Client: What part of the target does the binder cover?

Consultant: A helix and a neighbouring strand on a DUF1064 domain-containing protein from Eubacteriales. The patch has a hydrophobic middle with charged residues around it. Every structure and outcome here is computed, and nothing has been measured.

Client: The target sequence is: MPESEKRYYRDVILPKVACGLVVKVQEQIVFELLPEKAYCGLKLPKARYKPDFVLTYEDGTVEIVEVKSRFTRRMQRDYIYRRRLFIDLVAEPRGWKFTEWYADKED

The starting nanobody is: QVQLQESGGGLVQAGGSLRVSCAASGRSISSLIMAWFRQAPGKEREFLAAMLFGGRIAYGDSVRGRFTISRDYAKNSVDLQLDGLRPEDTAVYYCAAIEIQRPGGTYTYDYYWGQGTQVTVSS

Folding the sequences together gives this model.
């Protein structure tokens, strides 16, 4: 787990656990967005999305969290497309929240 | 397994102070999140304070500045100092220990609760 994700877990998630708001946290969850297929002789790989954290709240609410820096976001050029597909296909139909947390305050 | 025993509750006049204590057995508090809650009759349980890992502390909004959480590793205990008490602080004060479980990359949290200690603040 990268240092920024460790910080998010300790500084943001654990206080929510302590006060009883967050009851489950998952990492390494892969969401299949689009299946692999062939089109016009091209073999198109499946599209996947793996968020940094999936939080389950005591009231059943689900929140997807991406821990980003502004530099990391620019370096991941396909992220904006995977994020849009994930939101449209998975998060919005289920009423799940999606949060980007920026670790810019690091020294 | 973790067992918790609260103590230090009682009757106190408005404006007074009280110290409630939570002794843990079965596990070291160094491996647990320790928290204080309270519940008044007819109300939802309310978060007051937590001692997190690395000495980090969280306070509930209603008690910030008046209550202070501290720990004593030698006694394996966590205390809550209650200052500036008001009649509306009258409640049963509960200690909780939170154990982190991590099967297969999923974090789940086991809560262990004490029996509670009554704090009554008279006007």
């Amino acid at each position: 787990m990268p240092e920024s994700e460790k910080r998010y877990y300790r500084d943001v998630i654990l206080p929510k656990v302590a006060c009883g708001l967050v009851v489950k946290v998952q990492e390494q969850i892969v969401f299949e967005l689009l299946p692999e297929k062939a089109y016009c002789g091209l073999k198109l790989p499946k599209a996947r999305y793996k968020p940094d954290f999936v939080l389950t709240y005591e009231d059943g609410t689900v929140e997807i969290v991406e821990v980003k820096s502004r530099f990391t976001r620019r370096m991941q050029r396909d992220y904006i497309y995977r994020r849009r597909l994930f939101i449209d296909l998975v998060a919005e139909p289920r009423g799940w929240k999606f949060t980007e947390w920026y670790a810019d305050k690091e020294d | 397994q973790v067992q918790l025993q609260e103590s230090g509750g009682g009757l106190v006049q408005a404006g007074g102070s009280l110290r409630v204590s939570c002794a843990a057995s079965g596990r070291s508090i160094s491996s647990l999140i320790m928290a204080w809650f309270r519940q008044a009759p007819g109300k939802e349980r309310e978060f007051l304070a937590a001692m997190l890992f690395g000495g980090r502390i969280a306070y509930g909004d209603s008690v910030r500045g008046r209550f202070t959480i501290s720990r004593d590793y030698a006694k394996n205990s966590v205390d809550l100092q209650l200052d500036g008490l008001r009649p509306e602080d009258t409640a049963v004060y509960y200690c909780a220990a939170i154990e982190i479980q991590r099967p297969g990359g999923t974090y789940t949290y086991d809560y262990y609760w004490g029996q509670g200690t009554q704090v009554t603040v008279s006007s």

How do they meet?

Consultant: Numbering runs sequentially along each chain, with no antibody scheme. Of the residues we discuss, those below 30 are the target's and the rest are the binder's. On the target helix, binder Leu52 rests on Pro15, while Ile33, Phe37, Phe47 and Ile98 cover Ala18 and Cys19. Binder Arg56 forms a salt bridge with Asp11, close to the like-charged Arg10. CDR3 follows the target strand from Val23 to Glu27.

Client: What does Arg56→Asn + Thr106→Leu + Tyr107→Pro do to this design?

Consultant: The modelled interaction gets much weaker. In CDR3, Tyr107 lies against target Tyr9, Val25 and Glu27 and makes a backbone hydrogen bond with Val25. Proline, which has no backbone NH, only grazes Val25, probably disrupting the strand pairing. Leu106 loses Lys24 and Gln26, and Asn56 in CDR2 loses the Asp11 salt bridge. The start remains the running best.

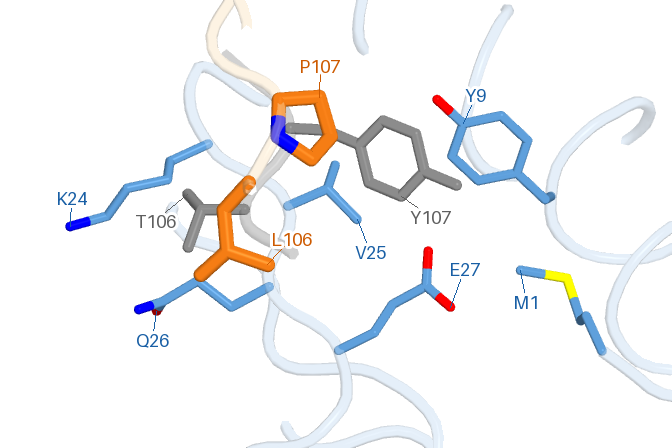
Tyr107→Pro and Thr106→Leu by target Tyr9 and Lys24 to Glu27, with old side chains gray, new ones orange and target residues blue. In every panel, a dashed line is a polar contact in that particular model; the discussion ignores those that don't recur across predictions.

Client: And Gln101→Leu + Gly105→Asn + Thr106→Ile, all in CDR3?

Consultant: The predicted effect is positive, and this becomes the running best. Gly105 only skims the target strand, whereas Asn105 sits against Glu27 and hydrogen-bonds to its backbone through both main chain and side chain. Ile106 keeps Lys24 and Gln26, and position 101 stays clear of the target. Asn105 is the likeliest contributor, though it is not isolated.

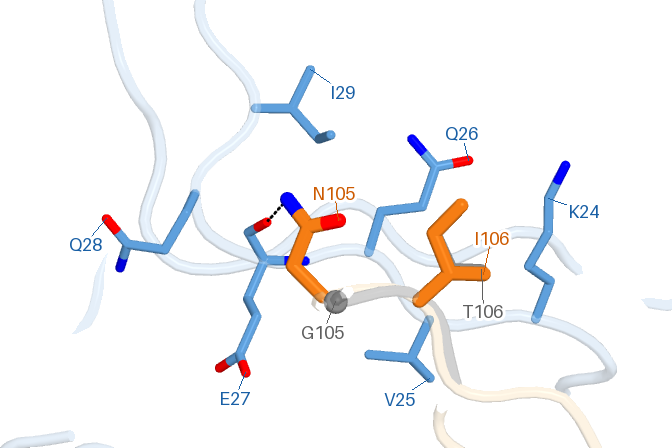
Gly105→Asn and Thr106→Ile beside target Lys24 to Ile29.

Client: What about Ile98→Leu + Tyr107→Ser + Tyr109→Phe?

Consultant: The predicted effect is strongly negative. Ser107 keeps the backbone bond to target Val25 but loses the ring's packing against Tyr9, Val25 and Glu27, suggesting that backbone pairing alone is insufficient. Phe109 keeps Val17, Val23 and Val25 and adds Lys24, but cannot hydrogen-bond to Tyr9. Leu98 shifts from Ala18 to Val17.

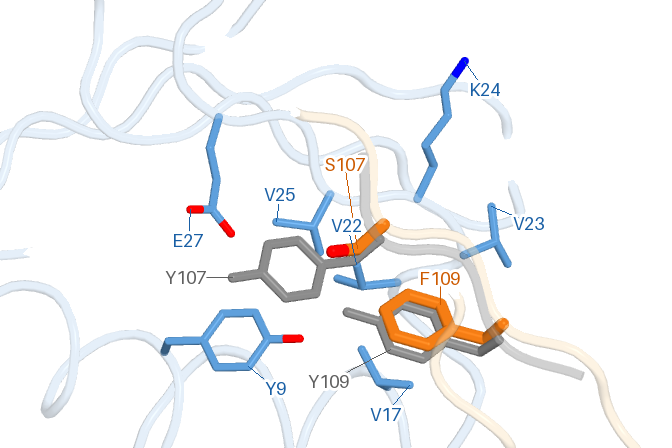
Tyr109→Phe and Tyr107→Ser near target Tyr9, Val17, Val25 and Glu27.

Client: How does Ile100→Val + Asn105→Gly + Tyr109→Phe compare with the running best?

Consultant: The modelled interaction gets weaker. Gly105 retains the main-chain bond with target Glu27, but asparagine's extra bond and packing disappear. Phe109 again gives up the Tyr9 bond, and Val100 loses a faint touch on Leu14. These losses could add up.

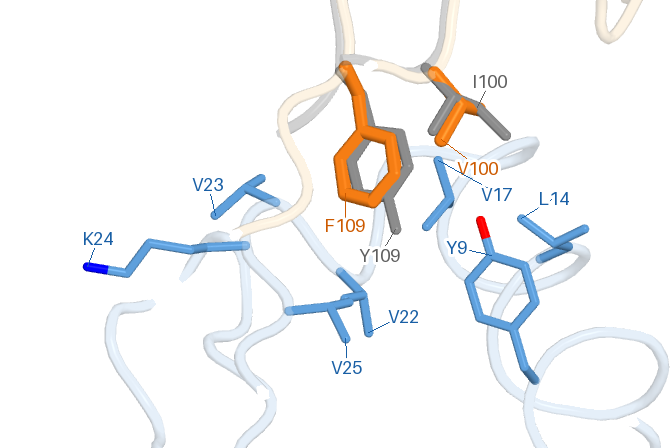
Tyr109→Phe and Ile100→Val near target Tyr9, Leu14, Val17 and Val25.

Client: Suppose we take Phe53→Tyr + Arg56→Leu + Ile98→Asn.

Consultant: The predicted effect is large and negative, and the binder cannot be placed reliably. In the running best, Phe53 meets target Leu14, Arg56 pairs with Asp11 and Ile98 covers Ala18. Adding polar groups at hydrophobic contacts while removing a charge pair may be a poor match for the helix.

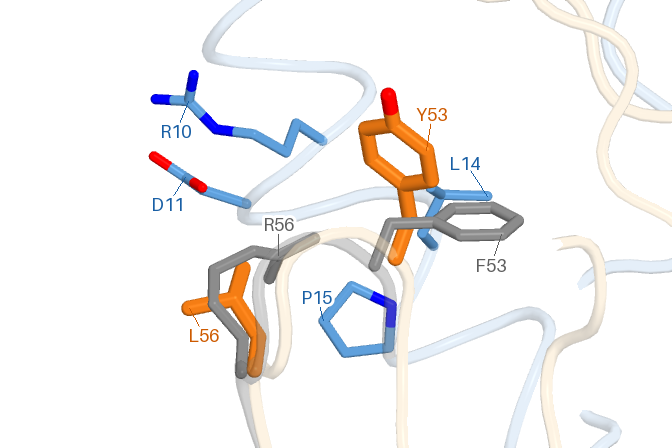
Arg56→Leu and Phe53→Tyr, laid onto the earlier pose, by target Arg10, Asp11, Leu14 and Pro15.

Client: What happens with Leu52→Ile + Arg56→Tyr + Tyr107→Phe?

Consultant: This variant weakens the modelled interaction. Phe107 preserves the ring packing and backbone pairing but loses a hydrogen bond to target Glu27. Tyr56 cannot form the Asp11 salt bridge. Ile52 keeps Pro15 and reaches Leu14, which binder Phe53 now leaves. The missing polar contacts are a plausible cause.

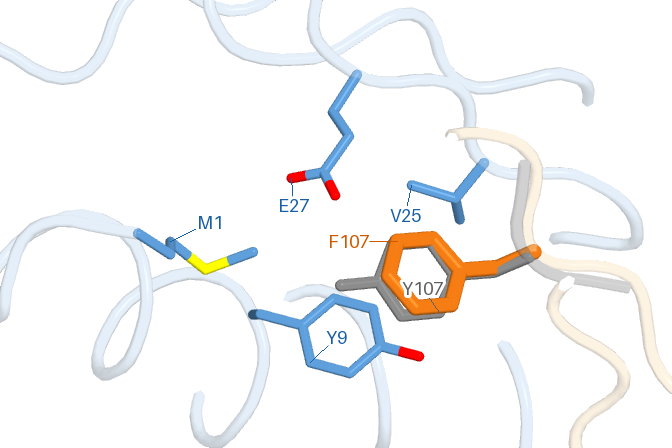
Tyr107→Phe beside target Tyr9, Val25 and Glu27.

Client: And Arg102→Met + Asn105→Leu + Tyr109→Trp?

Consultant: The modelled interaction gets far weaker. Met102 loses arginine's salt bridge to target Glu27, Leu105 leaves Glu27 too, and binder Ile106 lets go of Lys24 and Gln26. The bulkier Trp109 meets Val17 and Ala18 but no longer Val23 or Val25. CDR3 appears to peel away from the strand.

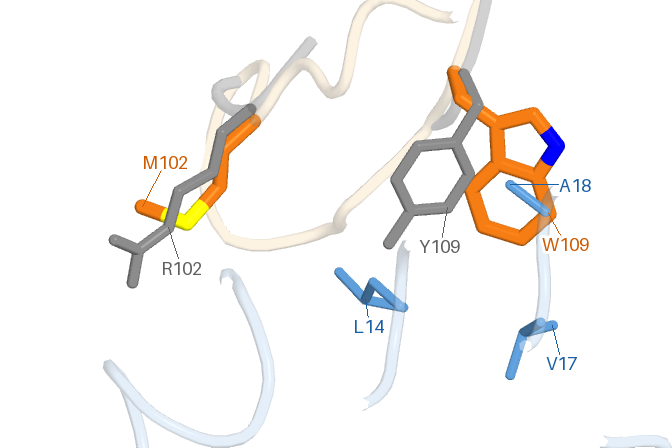
Tyr109→Trp and Arg102→Met near target Leu14, Val17 and Ala18, with the old binder laid onto the new pose.

Client: What comes of Ala58→Ser + Ile98→Val + Tyr111→Phe?

Consultant: The modelled interaction gets stronger, making this the running best. The contacts do not explain why. In CDR3, Phe111 loses tyrosine's hydrogen bond to the target Val17 backbone, and Val98 trades Ala18 for a light touch on Val17. Ser58 in CDR2 merely brushes Pro15.

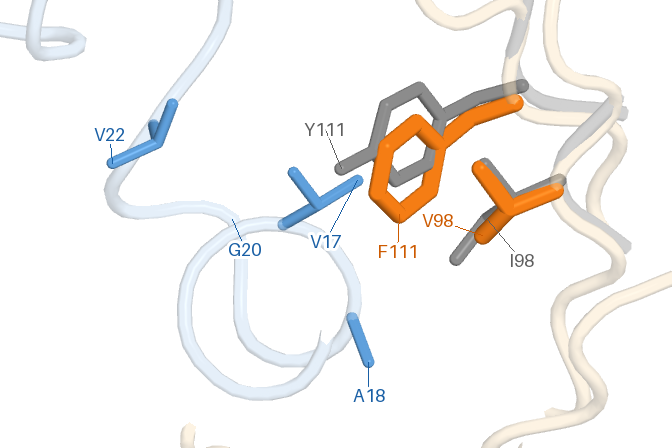
Tyr111→Phe and Ile98→Val by target Val17, Ala18 and Gly20.

Client: How about Asn105→Gly + Tyr109→Phe + Phe111→Arg?

Consultant: The predicted effect is sharply negative. Arg111 restores a hydrogen bond to the target Val17 backbone, but Gly105 sheds the side-chain contacts with Glu27 and Phe109 drops the Tyr9 bond. Arginine also brings a charge next to a largely nonpolar spot, which may offset its new bond.

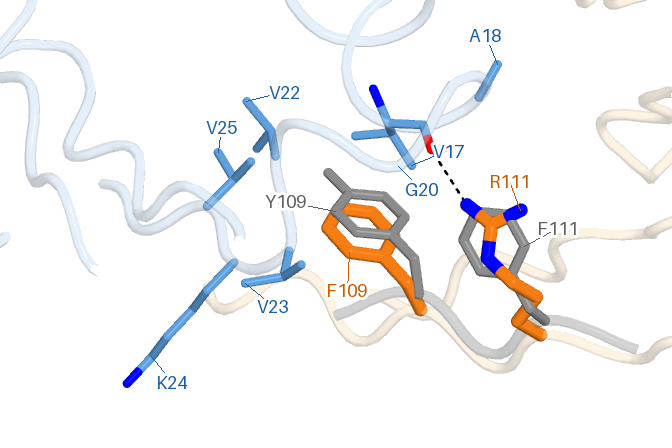
Tyr109→Phe and Phe111→Arg near target Val17, Gly20, Val23 and Val25.

Client: What do Ile33→Val + Leu52→Met + Tyr107→Trp give?

Consultant: A much weaker modelled interaction, with no dependable arrangement of the complex. The mutations disturb CDR1's contact with target Ala18, CDR2's with Pro15 and CDR3's with Tyr9, Val25 and Glu27. All remain hydrophobic, so shape may be the problem, perhaps tryptophan's bulk.

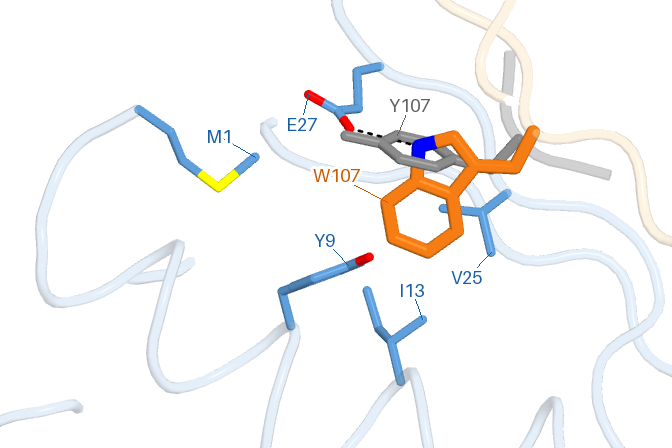
Tyr107→Trp near target Tyr9, Ile13, Val25 and Glu27.

Client: And Ser58→Thr + Asn105→Tyr + Phe111→Leu?

Consultant: Here the predicted effect is heavily negative, and the binder's position is too uncertain to read contacts. Ser58 and Phe111 touch the target only lightly in the running best, so suspicion falls on swapping the compact amide at Glu27 for a large ring.

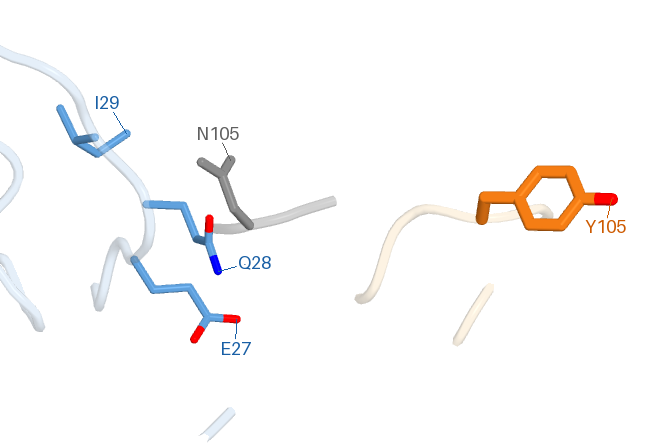
Asn105→Tyr, laid onto the earlier pose, beside target Glu27, Gln28 and Ile29.

Client: Where does Ile100→Val + Asn105→Gly + Phe111→Arg land?

Consultant: The predicted effect is negative. Arg111 bonds to the target Val17 backbone, Val100 slips off Leu14, and framework Phe47 loses Ala18. Gly105 again keeps only its main-chain bond to Glu27. Each return to glycine so far accompanies a decline, which supports a role for the asparagine side chain.

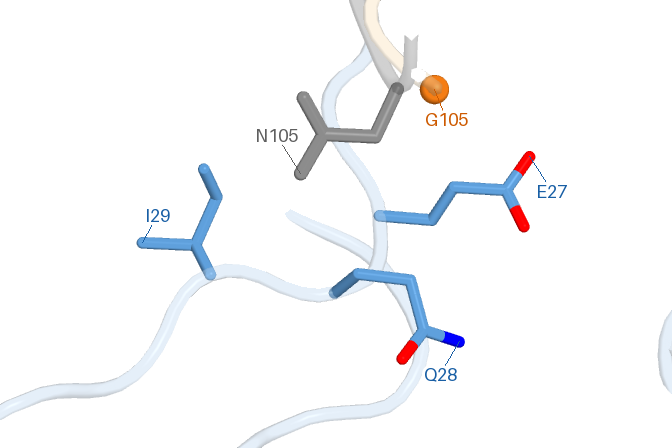
Asn105→Gly beside target Glu27, Gln28 and Ile29.

Client: What about Arg56→Lys + Ile106→Val + Tyr109→Val?

Consultant: The modelled interaction weakens greatly. Lys56 keeps the salt bridge to target Asp11 while leaving Arg10, and Val106 still meets Lys24 and Gln26. Val109 holds Val17 and Val23 but loses Val25 and Tyr9, and binder Phe47 loses Ala18. Valine is probably too short to span helix and strand as the ring does.

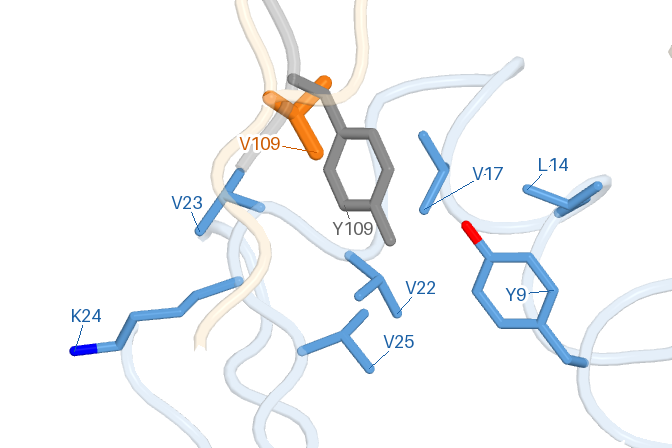
Tyr109→Val among target Tyr9, Val17, Val23 and Val25.

Client: How does Ile57→Thr + Arg102→Lys + Pro103→Arg fare?

Consultant: The predicted effect is positive, so it takes over as the running best. Lys102 preserves the salt bridge with target Glu27, while positions 57 and 103 have no lasting contact before or after. Removing proline might let CDR3 settle differently, but the contacts leave the gain unexplained.

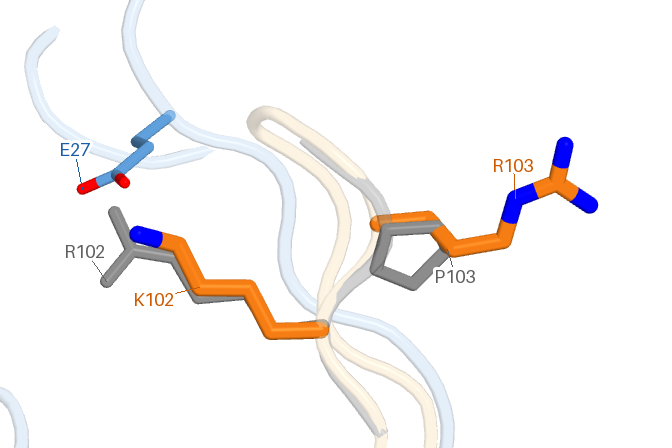
Arg102→Lys and Pro103→Arg with target Glu27.

Client: And Leu52→Phe + Tyr107→Phe + Tyr109→Asn?

Consultant: The modelled interaction becomes far weaker, and no trustworthy placement emerges. Asn109 puts a small polar group where a ring covers the target's valines. Phe107 lacks the hydroxyl for Glu27, and Phe52 may crowd Pro15. Any of these could contribute.

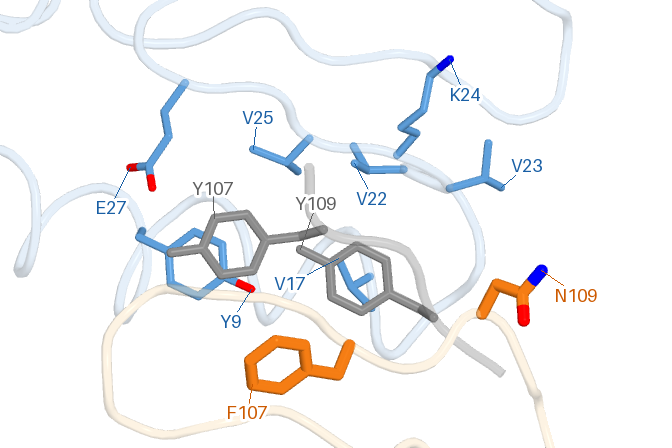
Tyr109→Asn and Tyr107→Phe, laid onto the earlier pose, by target Tyr9, Val17, Val23, Val25 and Glu27.

Client: What is the outcome of Leu52→Asn + Asn105→Glu + Phe111→Leu?

Consultant: A large negative predicted effect, again with the docking unresolved. Glu105 would bring a negative charge next to target Glu27 and remove the amide that donates to its backbone. Asn52 would cover Pro15 less well than leucine, and Leu111 alters a marginal contact near Val17.

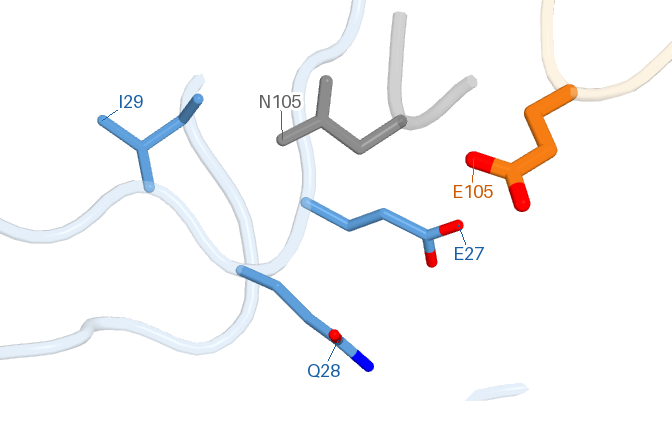
Asn105→Glu, laid onto the earlier pose, beside target Glu27, Gln28 and Ile29.

Client: Suppose we use Leu52→Pro + Tyr109→His + Phe111→Tyr.

Consultant: The modelled interaction gets much weaker. His109 gains a hydrogen bond to the target Val23 backbone but loses Val25 and Tyr9, while Tyr111 regains the Val17 bond. Pro52 moves from Pro15 to Leu14, and binder Phe47 comes off Ala18. The added bonds apparently cannot make up for the lost hydrophobic fit.

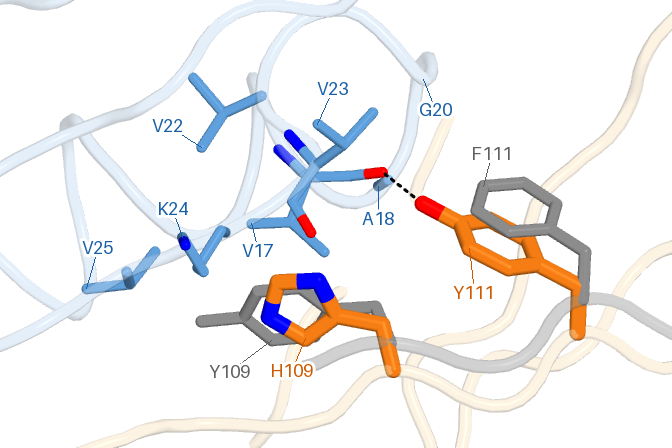
Tyr109→His and Phe111→Tyr near target Val17, Gly20, Val23 and Val25.

Client: What does Ala35→Ser + Arg56→Gln + Lys102→Glu do?

Consultant: The predicted effect is roughly neutral, and the running best stands. The salt bridges to target Asp11 and Glu27 vanish, as does binder Tyr107's packing against Tyr9. Ser35 in CDR1 gains a hydrogen bond to the Ala18 backbone. Either that compensates, or these charge pairs contribute little, especially with Arg56 so near Arg10.

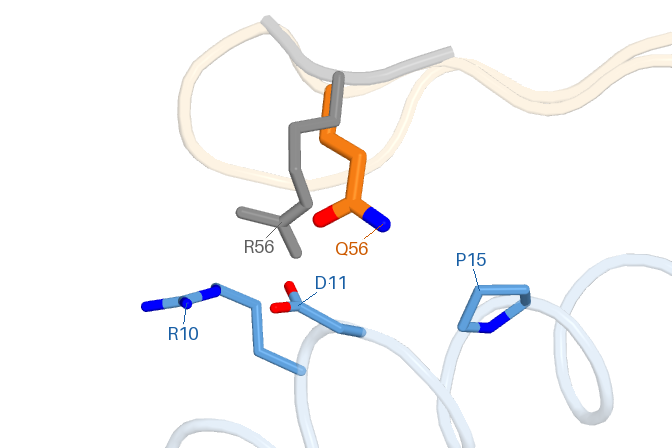
Arg56→Gln by target Arg10, Asp11 and Pro15.

Client: And Ser58→Ala + Ile106→Thr + Tyr109→Phe?

Consultant: The modelled interaction is essentially unchanged, so these are not carried forward. Ala58 still brushes target Pro15, and Thr106 keeps Lys24 and Gln26. Phe109 loses the Tyr9 bond but covers all the same valines. That suggests the ring matters more than its hydroxyl, and that earlier declines with Phe109 owe much to the accompanying mutations.

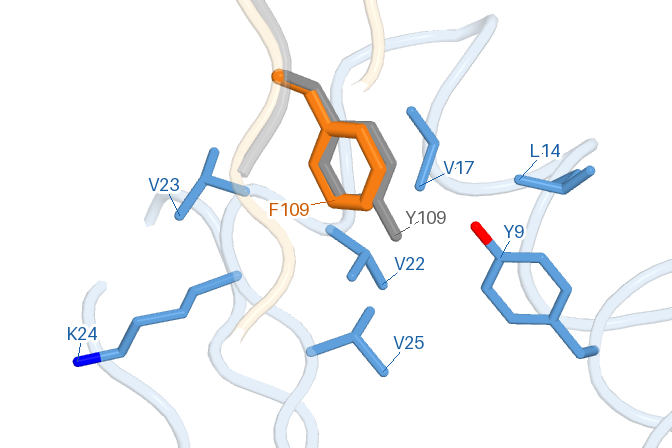
Tyr109→Phe among target Tyr9, Val17, Val23 and Val25.

Client: Which design is best overall?

Consultant: The one carrying Ile57→Thr + Ala58→Ser + Ile98→Val + Gln101→Leu + Arg102→Lys + Pro103→Arg + Gly105→Asn + Thr106→Ile + Tyr111→Phe. Its modelled interaction is far stronger than the start's, and its interface is confidently predicted.

Its sequence is: QVQLQESGGGLVQAGGSLRVSCAASGRSISSLIMAWFRQAPGKEREFLAAMLFGGRTSYGDSVRGRFTISRDYAKNSVDLQLDGLRPEDTAVYYCAAVEILKRGNIYTYDFYWGQGTQVTVSS

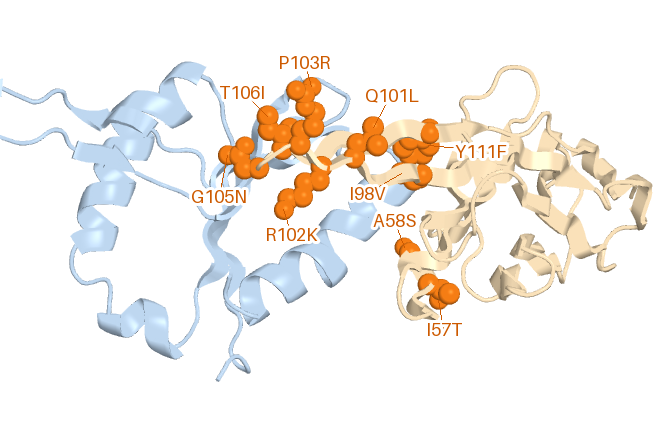
The whole final complex, target pale blue and binder pale orange, with side chains that differ from the start as orange spheres.

Client: So what does this target want from a binder?

Consultant: Mutations come in groups, so single-position lessons are inferences. The predictions favor a CDR3 paired with the target strand. That means Asn105 at the Glu27 backbone, a β-branched residue such as isoleucine or threonine at 106 over Lys24 and Gln26, and Tyr107 against Tyr9, Val25 and Glu27. Position 109 suits tyrosine or phenylalanine across Val17, Val23 and Val25.

On the target helix, they favor keeping the hydrophobic cover of binder Ile33, Phe37, Phe47, Leu52 and Phe53 over Leu14, Pro15, Ala18 and Cys19. Positive residues at 56 and 102 complement Asp11 and Glu27 but appear negotiable.

They disfavor replacing Leu52, Asn105 or Tyr107, putting a smaller or bulkier side chain at 109, and trading hydrophobic fit for an extra hydrogen bond.